The starting design was a 116-residue nanobody, modelled with all three of its binding loops against the helices of its target, a FAM136A-like protein (DUF842) from Brassicaceae.

Target sequence, possibly a single domain: MQKAYFKCAYECFDRTRTHAEISRCAESCSVPITNAQNYFDNEMSVFQERLNRSLVVCQDKFEVAKQQKTRSEAVNDLEHCVNQTVDEAVKTLPNLVSRMKKALSITD

Starting nanobody: QVQLQESGGGLVQPGGSLRLSCAASGDIVIFLSVGWYRQSPGKQRELVATISLLGITYHVYSVKGRFTISRENAKNAWYLQMNSLKPEDTGVYYCHAKDPRGRESWGQGTQVTVSS

Predicted structure:
């Protein structure tokens, strides 16, 4: 990412350009980096929100289980729910990484 | 209701080490993110380090390489290993946790003093 910015900014320096033209050109070189950061932040936010909602379900099931089962049984159910939720979330990470590489134009 | 309790603070010489521990008790609550904050005399409370349920860590620049956060999910406990301590690390250290609904829990604080 930074290498692309510096290459873009280097090409802004042209003997025919004014200081103002060079400044505007260099400012536009950061737009792809800013867009990539916004895309990453948005994708991570969506991922985190889904994980949070799934963990809230686990917590709610635990609150019910405490009223119906022994403490040991309820805790075991909670651990299983959390582990399963985390495993499912981790399985989505390769696809997330692939989408981010595409959006950032970070390919070999 | 969940209670957080810090331990492991104390007086240590510069260059020394301390290991802080935070234990959660009371209601069993899933903590999405856990961490440590500190407050130096006359300053605002500041973040020191966090670790997520997935094991992703963050350390503030001033402690990077010297402090290491870790977490034991099965015990609902987390730790801060503090090495190469400096006088500017002096302050009250608070453990902190955030559940999936965004509710925050804080410990009462433990004093860390680094002086000759």
């Amino acid at each position: 990412m930074q290498k692309a910015y510096f290459k873009c900014a280097y090409e802004c320096f042209d003997r025919t350009r004014t200081h103002a033209e060079i400044s505007r050109c260099a400012e536009s070189c950061s737009v792809p980096i800013t867009n990539a950061q916004n895309y990453f932040d948005n994708e991570m936010s969506v991922f985190q929100e889904r994980l949070n909602r799934s963990l809230v379900v686990c917590q709610d099931k635990f609150e019910v289980a405490k009223q119906q089962k022994t403490r040991s049984e309820a805790v075991n159910d909670l651990e299983h729910c959390v582990n399963q939720t985390v495993d499912e979330a981790v399985k989505t990470l390769p696809n997330l990484v692939s989408r981010m590489k595409k959006a950032l134009s970070i390919t070999d | 209701q969940v209670q957080l309790q810090e331990s492991g603070g104390g007086l240590v010489q510069p260059g020394g080490s301390l290991r802080l521990s935070c234990a959660a008790s009371g209601d069993i609550v899933i903590f999405l993110s856990v961490g440590w904050y500190r407050q130096s005399p006359g300053k605002q409370r500041e973040l020191v380090a966090t670790i997520s349920l997935l094991g992703i860590t963050y350390h503030v620049y001033s402690v990077k390489g010297r402090f290491t956060i870790s977490r034991e999910n099965a015990k609902n406990a987390w730790y801060l290993q503090m090495n190469s301590l400096k006088p500017e690390d002096t302050g009250v250290y608070y453990c902190h946790a955030k559940d999936p609904r965004g509710r925050e829990s804080w410990g009462q604080g433990t004093q860390v003093t680094v002086s000759s």

All structures here were computed, and every effect on binding was estimated from those models rather than measured. Numbering runs sequentially along each chain, not by an antibody scheme.

In the binder's CDR1 loop, Ile30 nestled among target Leu55, Gln59, Leu78 and Val82, while Ile28 met target Phe62; both hydrogen-bonded to Gln59 through their backbones. From CDR2, Leu53 and Leu54 covered target Phe47, Leu55 and Val86. In CDR3, Arg101 formed a salt bridge with target Asp60. Every replacement below was made in the binder.

## Design 1

Replacing isoleucine 28 with valine, together with leucine 53 to tyrosine and arginine 101 to tyrosine, gave a predicted gain. Val28 kept the old contacts, and the larger Tyr53 also reached target Val82. Tyr101 lay against target Gln59 and exchanged the Asp60 salt bridge for a hydrogen bond. No replacement could be credited alone, and all three entered the running best.

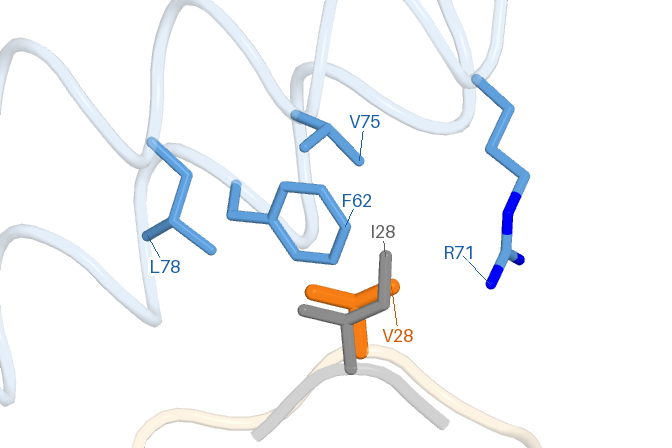
Isoleucine 28 to valine, with the old side chain gray, the new one orange, and target Phe62, Arg71, Val75 and Leu78 blue. Each close-up shows one of several predicted models, with close polar atoms joined by dashes; the text goes by what most predictions agree on, which may be fewer bonds.

## Design 2

Tyrosine 53 to tryptophan and tyrosine 101 to glycine brought a large predicted loss. The binder could not be placed reliably. Tryptophan may have crowded target Leu55, Val82 and Val86, while glycine had no side chain to offer target Gln59 and Asp60.

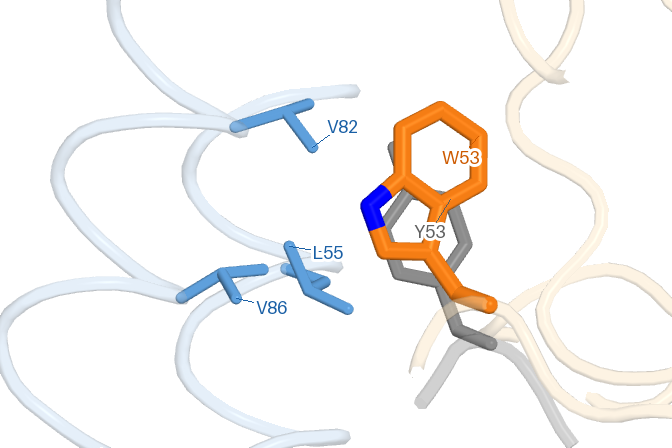
Tyrosine 53 to tryptophan, beside target Leu55, Val82 and Val86.

## Design 3

Tyrosine 53 to valine with tyrosine 101 to isoleucine also produced a large predicted loss, leaving the pose uncertain. Valine was perhaps too short for the hydrophobic patch, and isoleucine's side chain could not hydrogen-bond to target Asp60.

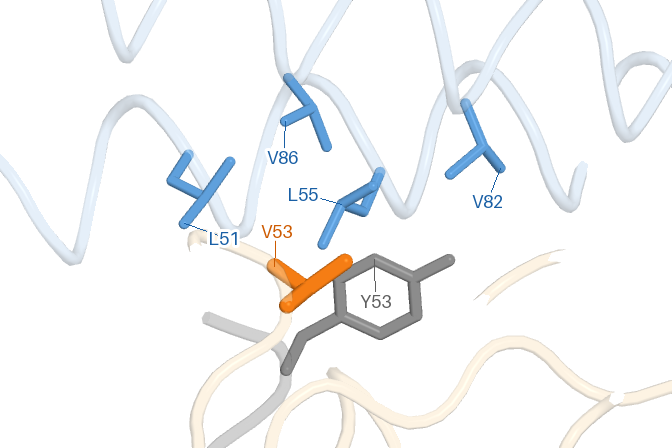
Tyrosine 53 to valine, near target Leu51, Leu55, Val82 and Val86.

## Design 4

Valine 28 to phenylalanine, isoleucine 30 to serine and serine 52 to tyrosine led to a large predicted loss. No dependable pose emerged. Small, polar serine probably suited target Leu55, Leu78 and Val82 poorly, though either new ring could also have interfered.

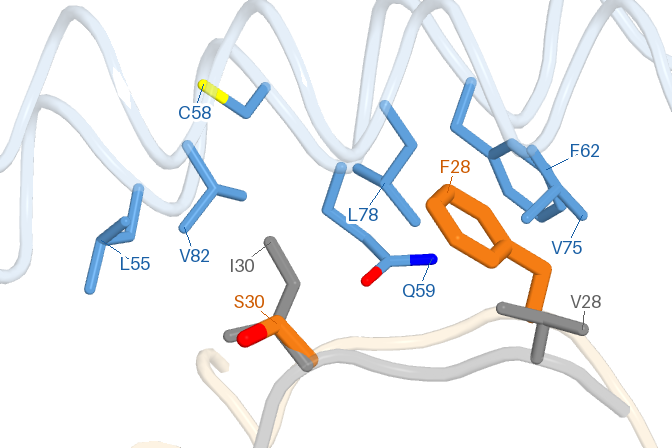
Isoleucine 30 to serine and valine 28 to phenylalanine, overlaid on the earlier pose by target Leu55, Phe62 and Leu78.

## Design 5

Valine 28 to leucine and isoleucine 30 to valine resulted in a predicted loss. Leu28 reached target Val75 and Leu78 but gave up its backbone hydrogen bond to Gln59. Val30 kept its own, yet lost target Leu55 and Val82, suggesting that even one carbon less mattered here.

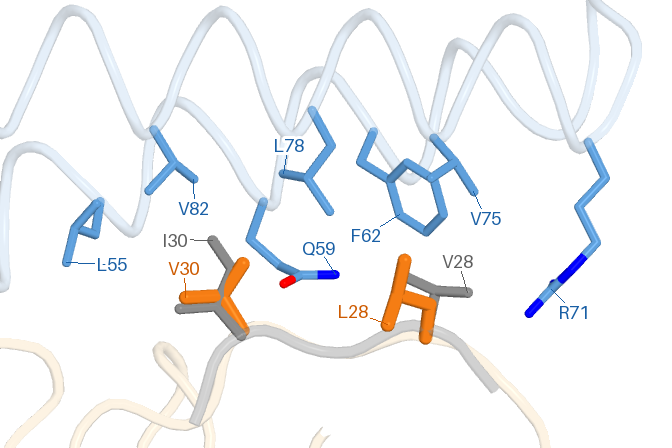
Valine 28 to leucine and isoleucine 30 to valine, among target Leu55, Gln59, Phe62 and Leu78.

## Design 6

With valine 29 to phenylalanine and tyrosine 101 to glutamine, the predicted loss was large and the placement unreliable. Val29 had only grazed target Gln59, so its contacts explained little. Glutamine may have been a poor substitute for tyrosine against target Gln59 and Asp60.

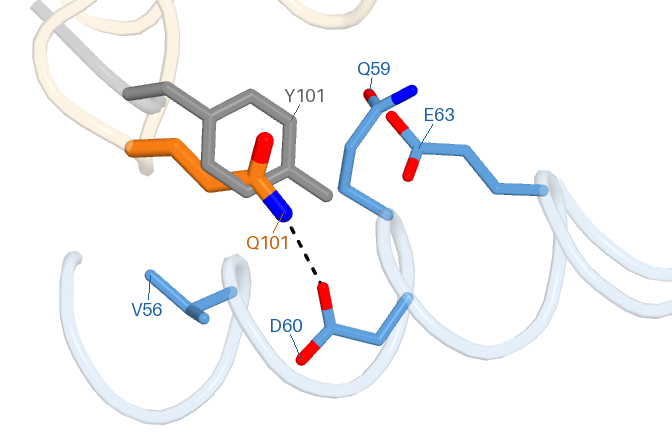
Tyrosine 101 to glutamine, near target Val56, Gln59, Asp60 and Glu63.

## Design 7

Valine 28 to proline, leucine 32 to isoleucine and tyrosine 53 to lysine left predicted binding about level. Pro28 lacked the hydrogen bond to target Gln59, Ile32 lost target Leu55, and Lys53 only brushed target Val82. New salt bridges from binder Asp27 to target Lys66 and Arg71 may have compensated. Design 1 remained the running best.

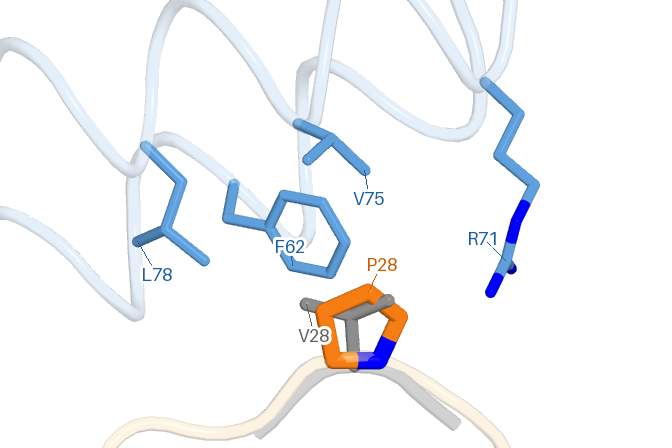
Valine 28 to proline, beside target Phe62 and Arg71.

## Design 8

Isoleucine 30 to alanine, isoleucine 56 to leucine and proline 100 to leucine gave a large predicted loss, with no trustworthy pose. Alanine likely underfilled the hydrophobic site around target Leu78. Removing the rigid proline, which had rested on target Val56 and Gln59, may also have altered CDR3.

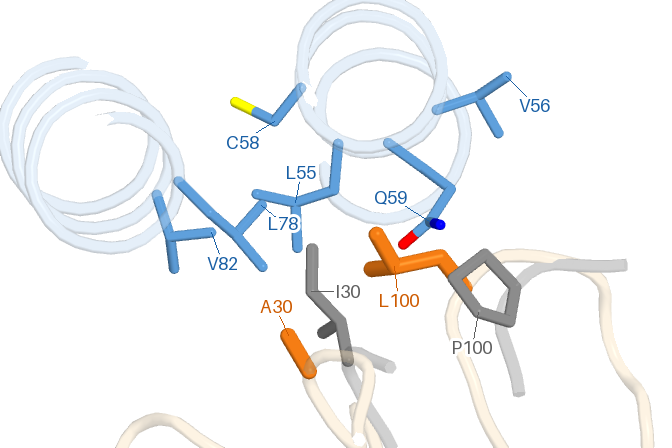
Isoleucine 30 to alanine and proline 100 to leucine, near target Leu55, Val56, Gln59 and Leu78.

## Design 9

Combining isoleucine 30 to serine, leucine 32 to lysine and tyrosine 101 to arginine caused a large predicted loss. The binder's position became uncertain. Ile30 and Leu32 had both covered target Leu55, and polar side chains were plausibly worse partners for that greasy surface.

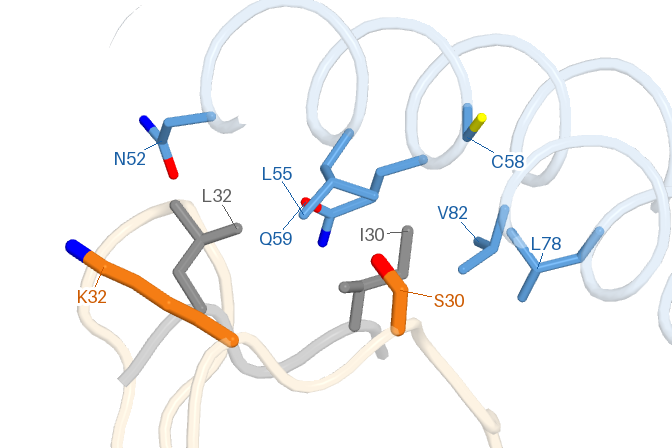
Isoleucine 30 to serine and leucine 32 to lysine, near target Asn52, Leu55 and Val82.

## Design 10

Isoleucine 30 to aspartate and leucine 54 to glycine ended in a large predicted loss and no convincing complex. Burying a charge among the target's hydrophobic residues was probably costly, and glycine removed the side chain that had met target Phe47 and Leu51.

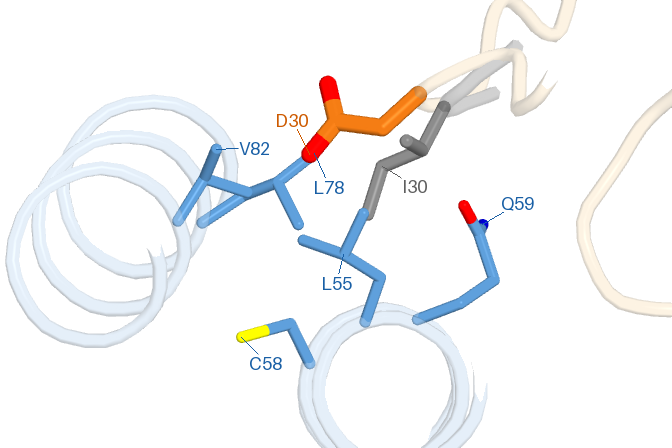
Isoleucine 30 to aspartate, overlaid on the earlier pose among target Leu55, Leu78 and Val82.

## Design 11

Phenylalanine 31 to isoleucine and tyrosine 53 to leucine yielded a predicted gain. The contacts did not readily explain it: position 31 had no consistent partner before or after, and Leu53 retained only target Leu55. Elsewhere, binder Pro100 shifted from target Gln59 to Leu55, Tyr101 picked up target Val56, and Leu32 lost target Leu55, so the loops may have resettled. This became the running best.

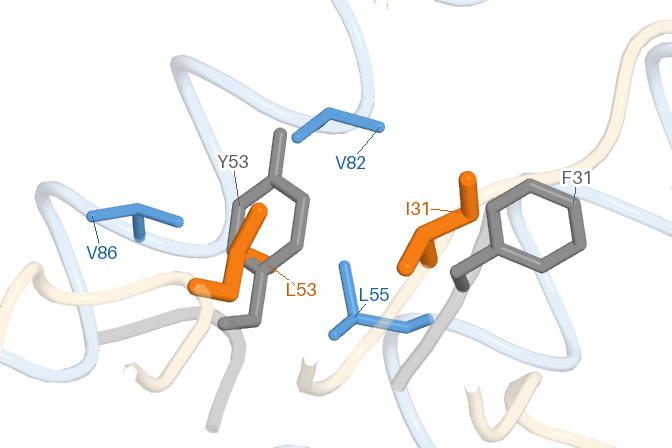
Tyrosine 53 to leucine and phenylalanine 31 to isoleucine, with target Leu55, Val82 and Val86.

## Design 12

Leucine 54 to isoleucine and proline 100 to alanine brought a predicted gain. Ile54 kept target Phe47 and Val86 but released Leu51, and Ala100 only skimmed the target where proline had leaned on Leu55 and Val56. Meanwhile binder Val29 and Leu32 closed onto target Gln59 and Leu55 respectively, perhaps reflecting a better-seated CDR1. Both replacements joined the running best.

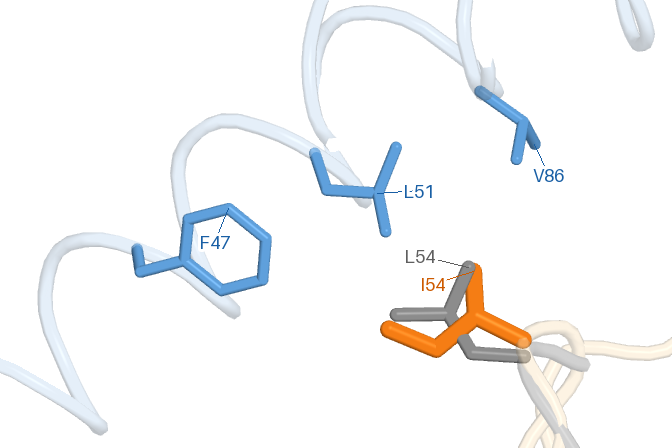
Leucine 54 to isoleucine, beside target Phe47, Leu51 and Val86.

## Design 13

For valine 28 to tyrosine, isoleucine 30 to phenylalanine and leucine 32 to asparagine, the result was a large predicted loss. The pose was unresolved. The rings may have been too bulky around target Phe62 and Leu78, while asparagine offered target Leu55 little hydrophobic surface.

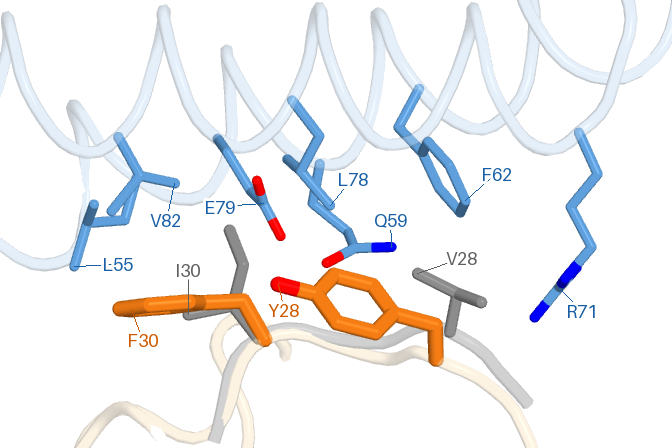
Valine 28 to tyrosine and isoleucine 30 to phenylalanine, near target Gln59, Phe62 and Leu78.

## Design 14

Isoleucine 30 to proline and isoleucine 54 to leucine produced a large predicted loss, without a reliable placement. Leu54 had served in earlier running bests, making proline the likelier cause. Its ring could have distorted the backbone that hydrogen-bonded to target Gln59.

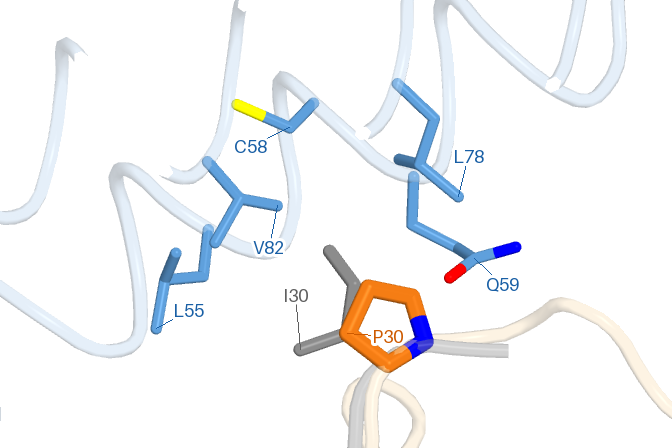
Isoleucine 30 to proline, overlaid on the earlier pose by target Leu55, Cys58 and Gln59.

## Design 15

Glycine 26 to alanine with isoleucine 30 to arginine meant a large predicted loss and an uncertain pose. Gly26 had scarcely reached target Arg71, whereas Ile30 had filled a mostly hydrophobic site including target Cys58, probably a poor home for a long, charged side chain.

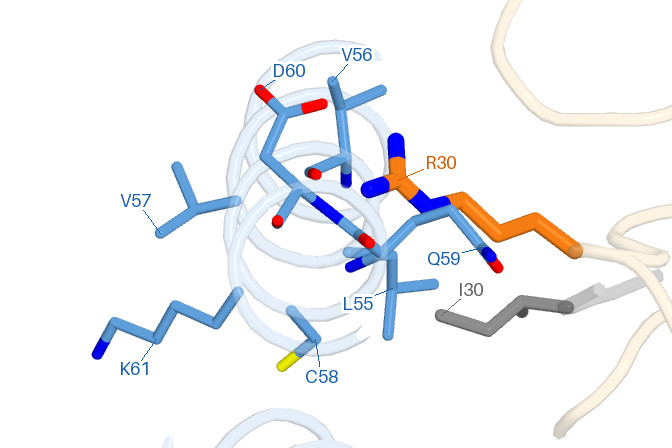
Isoleucine 30 to arginine, overlaid on the earlier pose along target Leu55 through Lys61.

## Design 16

Valine 29 to threonine and tyrosine 101 to histidine led to a large predicted loss. Thr29 turned a close contact with target Gln59 into a hydrogen bond, but His101 only brushed target Val56, Gln59 and Asp60. The weakened CDR3 contact may have contributed, though threonine's effect was not isolated.

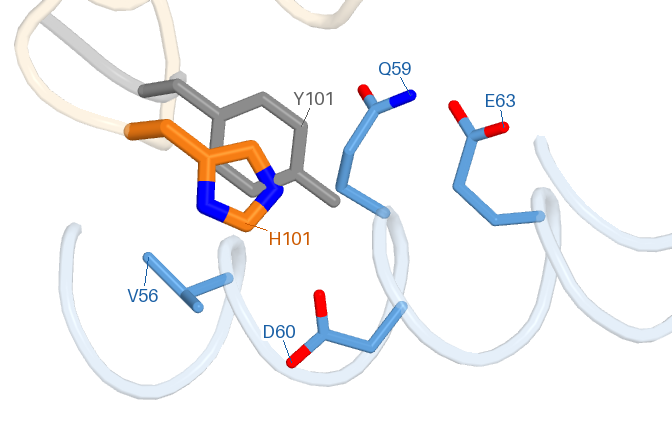
Tyrosine 101 to histidine, near target Val56, Gln59 and Asp60.

## Design 17

Leucine 32 to aspartate and tyrosine 101 to leucine gave a large predicted loss. Asp32 largely withdrew from target Asn52 and Leu55, as might be expected of a charge beside leucine, and Leu101 lost the hydrogen bond to target Asp60. New contacts, including a backbone hydrogen bond from binder Ala100 to target Asn52, apparently could not compensate.

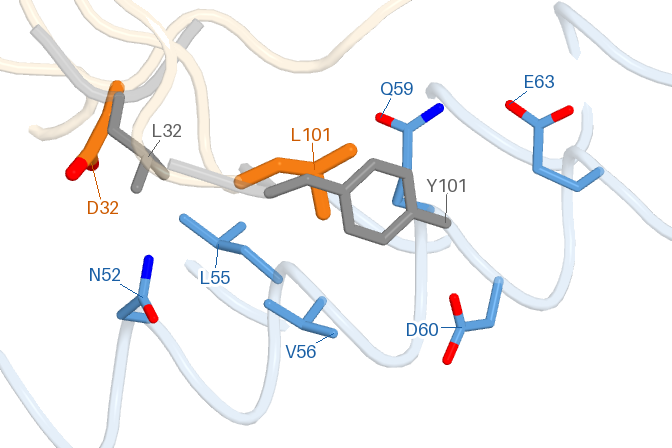
Tyrosine 101 to leucine and leucine 32 to aspartate, near target Asn52, Leu55 and Asp60.

## Design 18

Valine 28 to histidine and tyrosine 101 to threonine made no clear predicted difference. His28 preserved valine's contacts, while Thr101 held only target Gln59. A salt bridge from binder Asp27 to target Arg71 and a hydrogen bond from binder Ser52 to target Gln48 may have balanced the lost contacts. Neither replacement was kept.

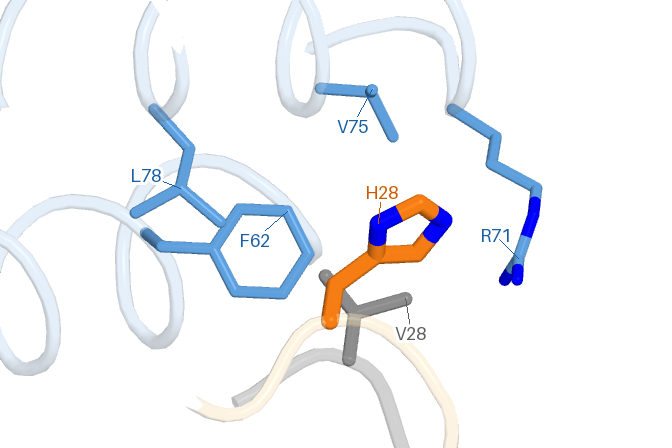
Valine 28 to histidine, beside target Phe62, Arg71 and Val75.

## Design 19

After valine 28 to isoleucine and tyrosine 101 to arginine, predicted binding was essentially unchanged. Ile28 kept target Gln59 and Phe62 but not Val75. Arg101 stayed against target Gln59 and formed a salt bridge with Glu63, possibly standing in for the Asp60 hydrogen bond. The running best stayed as it was.

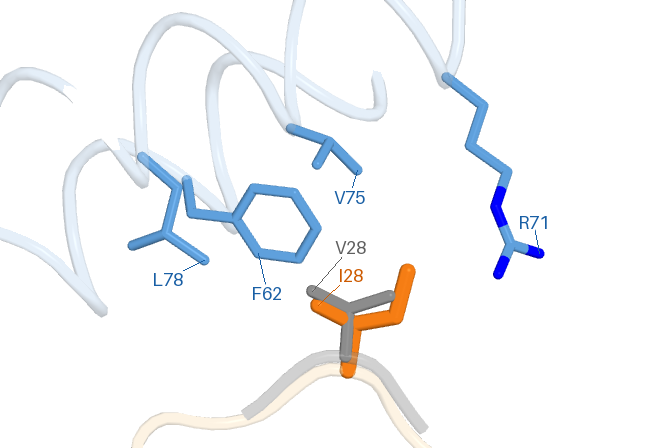
Valine 28 to isoleucine, beside target Phe62, Val75 and Leu78.

## What the predictions favored

Design 12 was the best overall, a large predicted gain over the start, with an interface modelled at moderate confidence. It differed from the starting nanobody by Val28, Ile31, Ile54, Ala100 and Tyr101.

Final sequence: QVQLQESGGGLVQPGGSLRLSCAASGDVVIILSVGWYRQSPGKQRELVATISLIGITYHVYSVKGRFTISRENAKNAWYLQMNSLKPEDTGVYYCHAKDAYGRESWGQGTQVTVSS

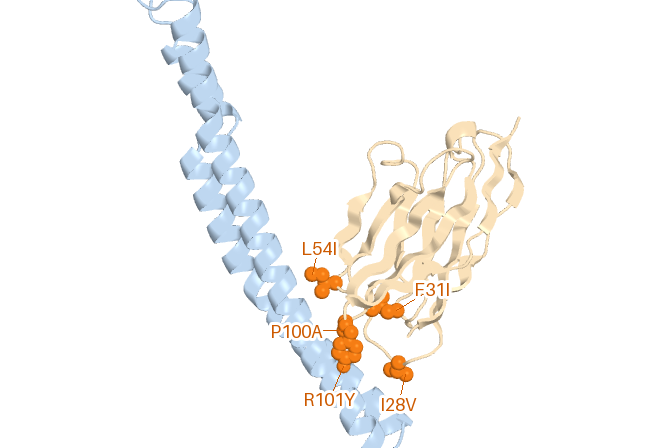
The final complex, with the target pale blue, the binder pale orange and side chains differing from the start as orange spheres.

The predictions favored a hydrophobic CDR1 whose backbone hydrogen-bonded to target Gln59. At its center, binder Ile30 fitted among target Leu55, Cys58, Leu78 and Val82. Every design that replaced it showed a predicted loss, although each carried other changes too.

Around it, the models preferred aliphatic binder residues: Val29 against target Gln59, Leu32 and Leu53 on target Leu55, and Ile54 by target Phe47 and Val86. Binder position 28, facing target Phe62, was more tolerant, with isoleucine, proline and histidine each appearing in designs that matched the running best. Binder Tyr101 combined contact with target Gln59 and a hydrogen bond to Asp60; threonine and arginine held level in designs that kept the Gln59 contact and added other polar interactions.

The predictions argued against shrinking, charging or stiffening binder position 30, putting polar residues at 32, introducing large aromatics at 28 or 30, and stripping 54 or 101 to glycine, though all these warnings came from combined replacements.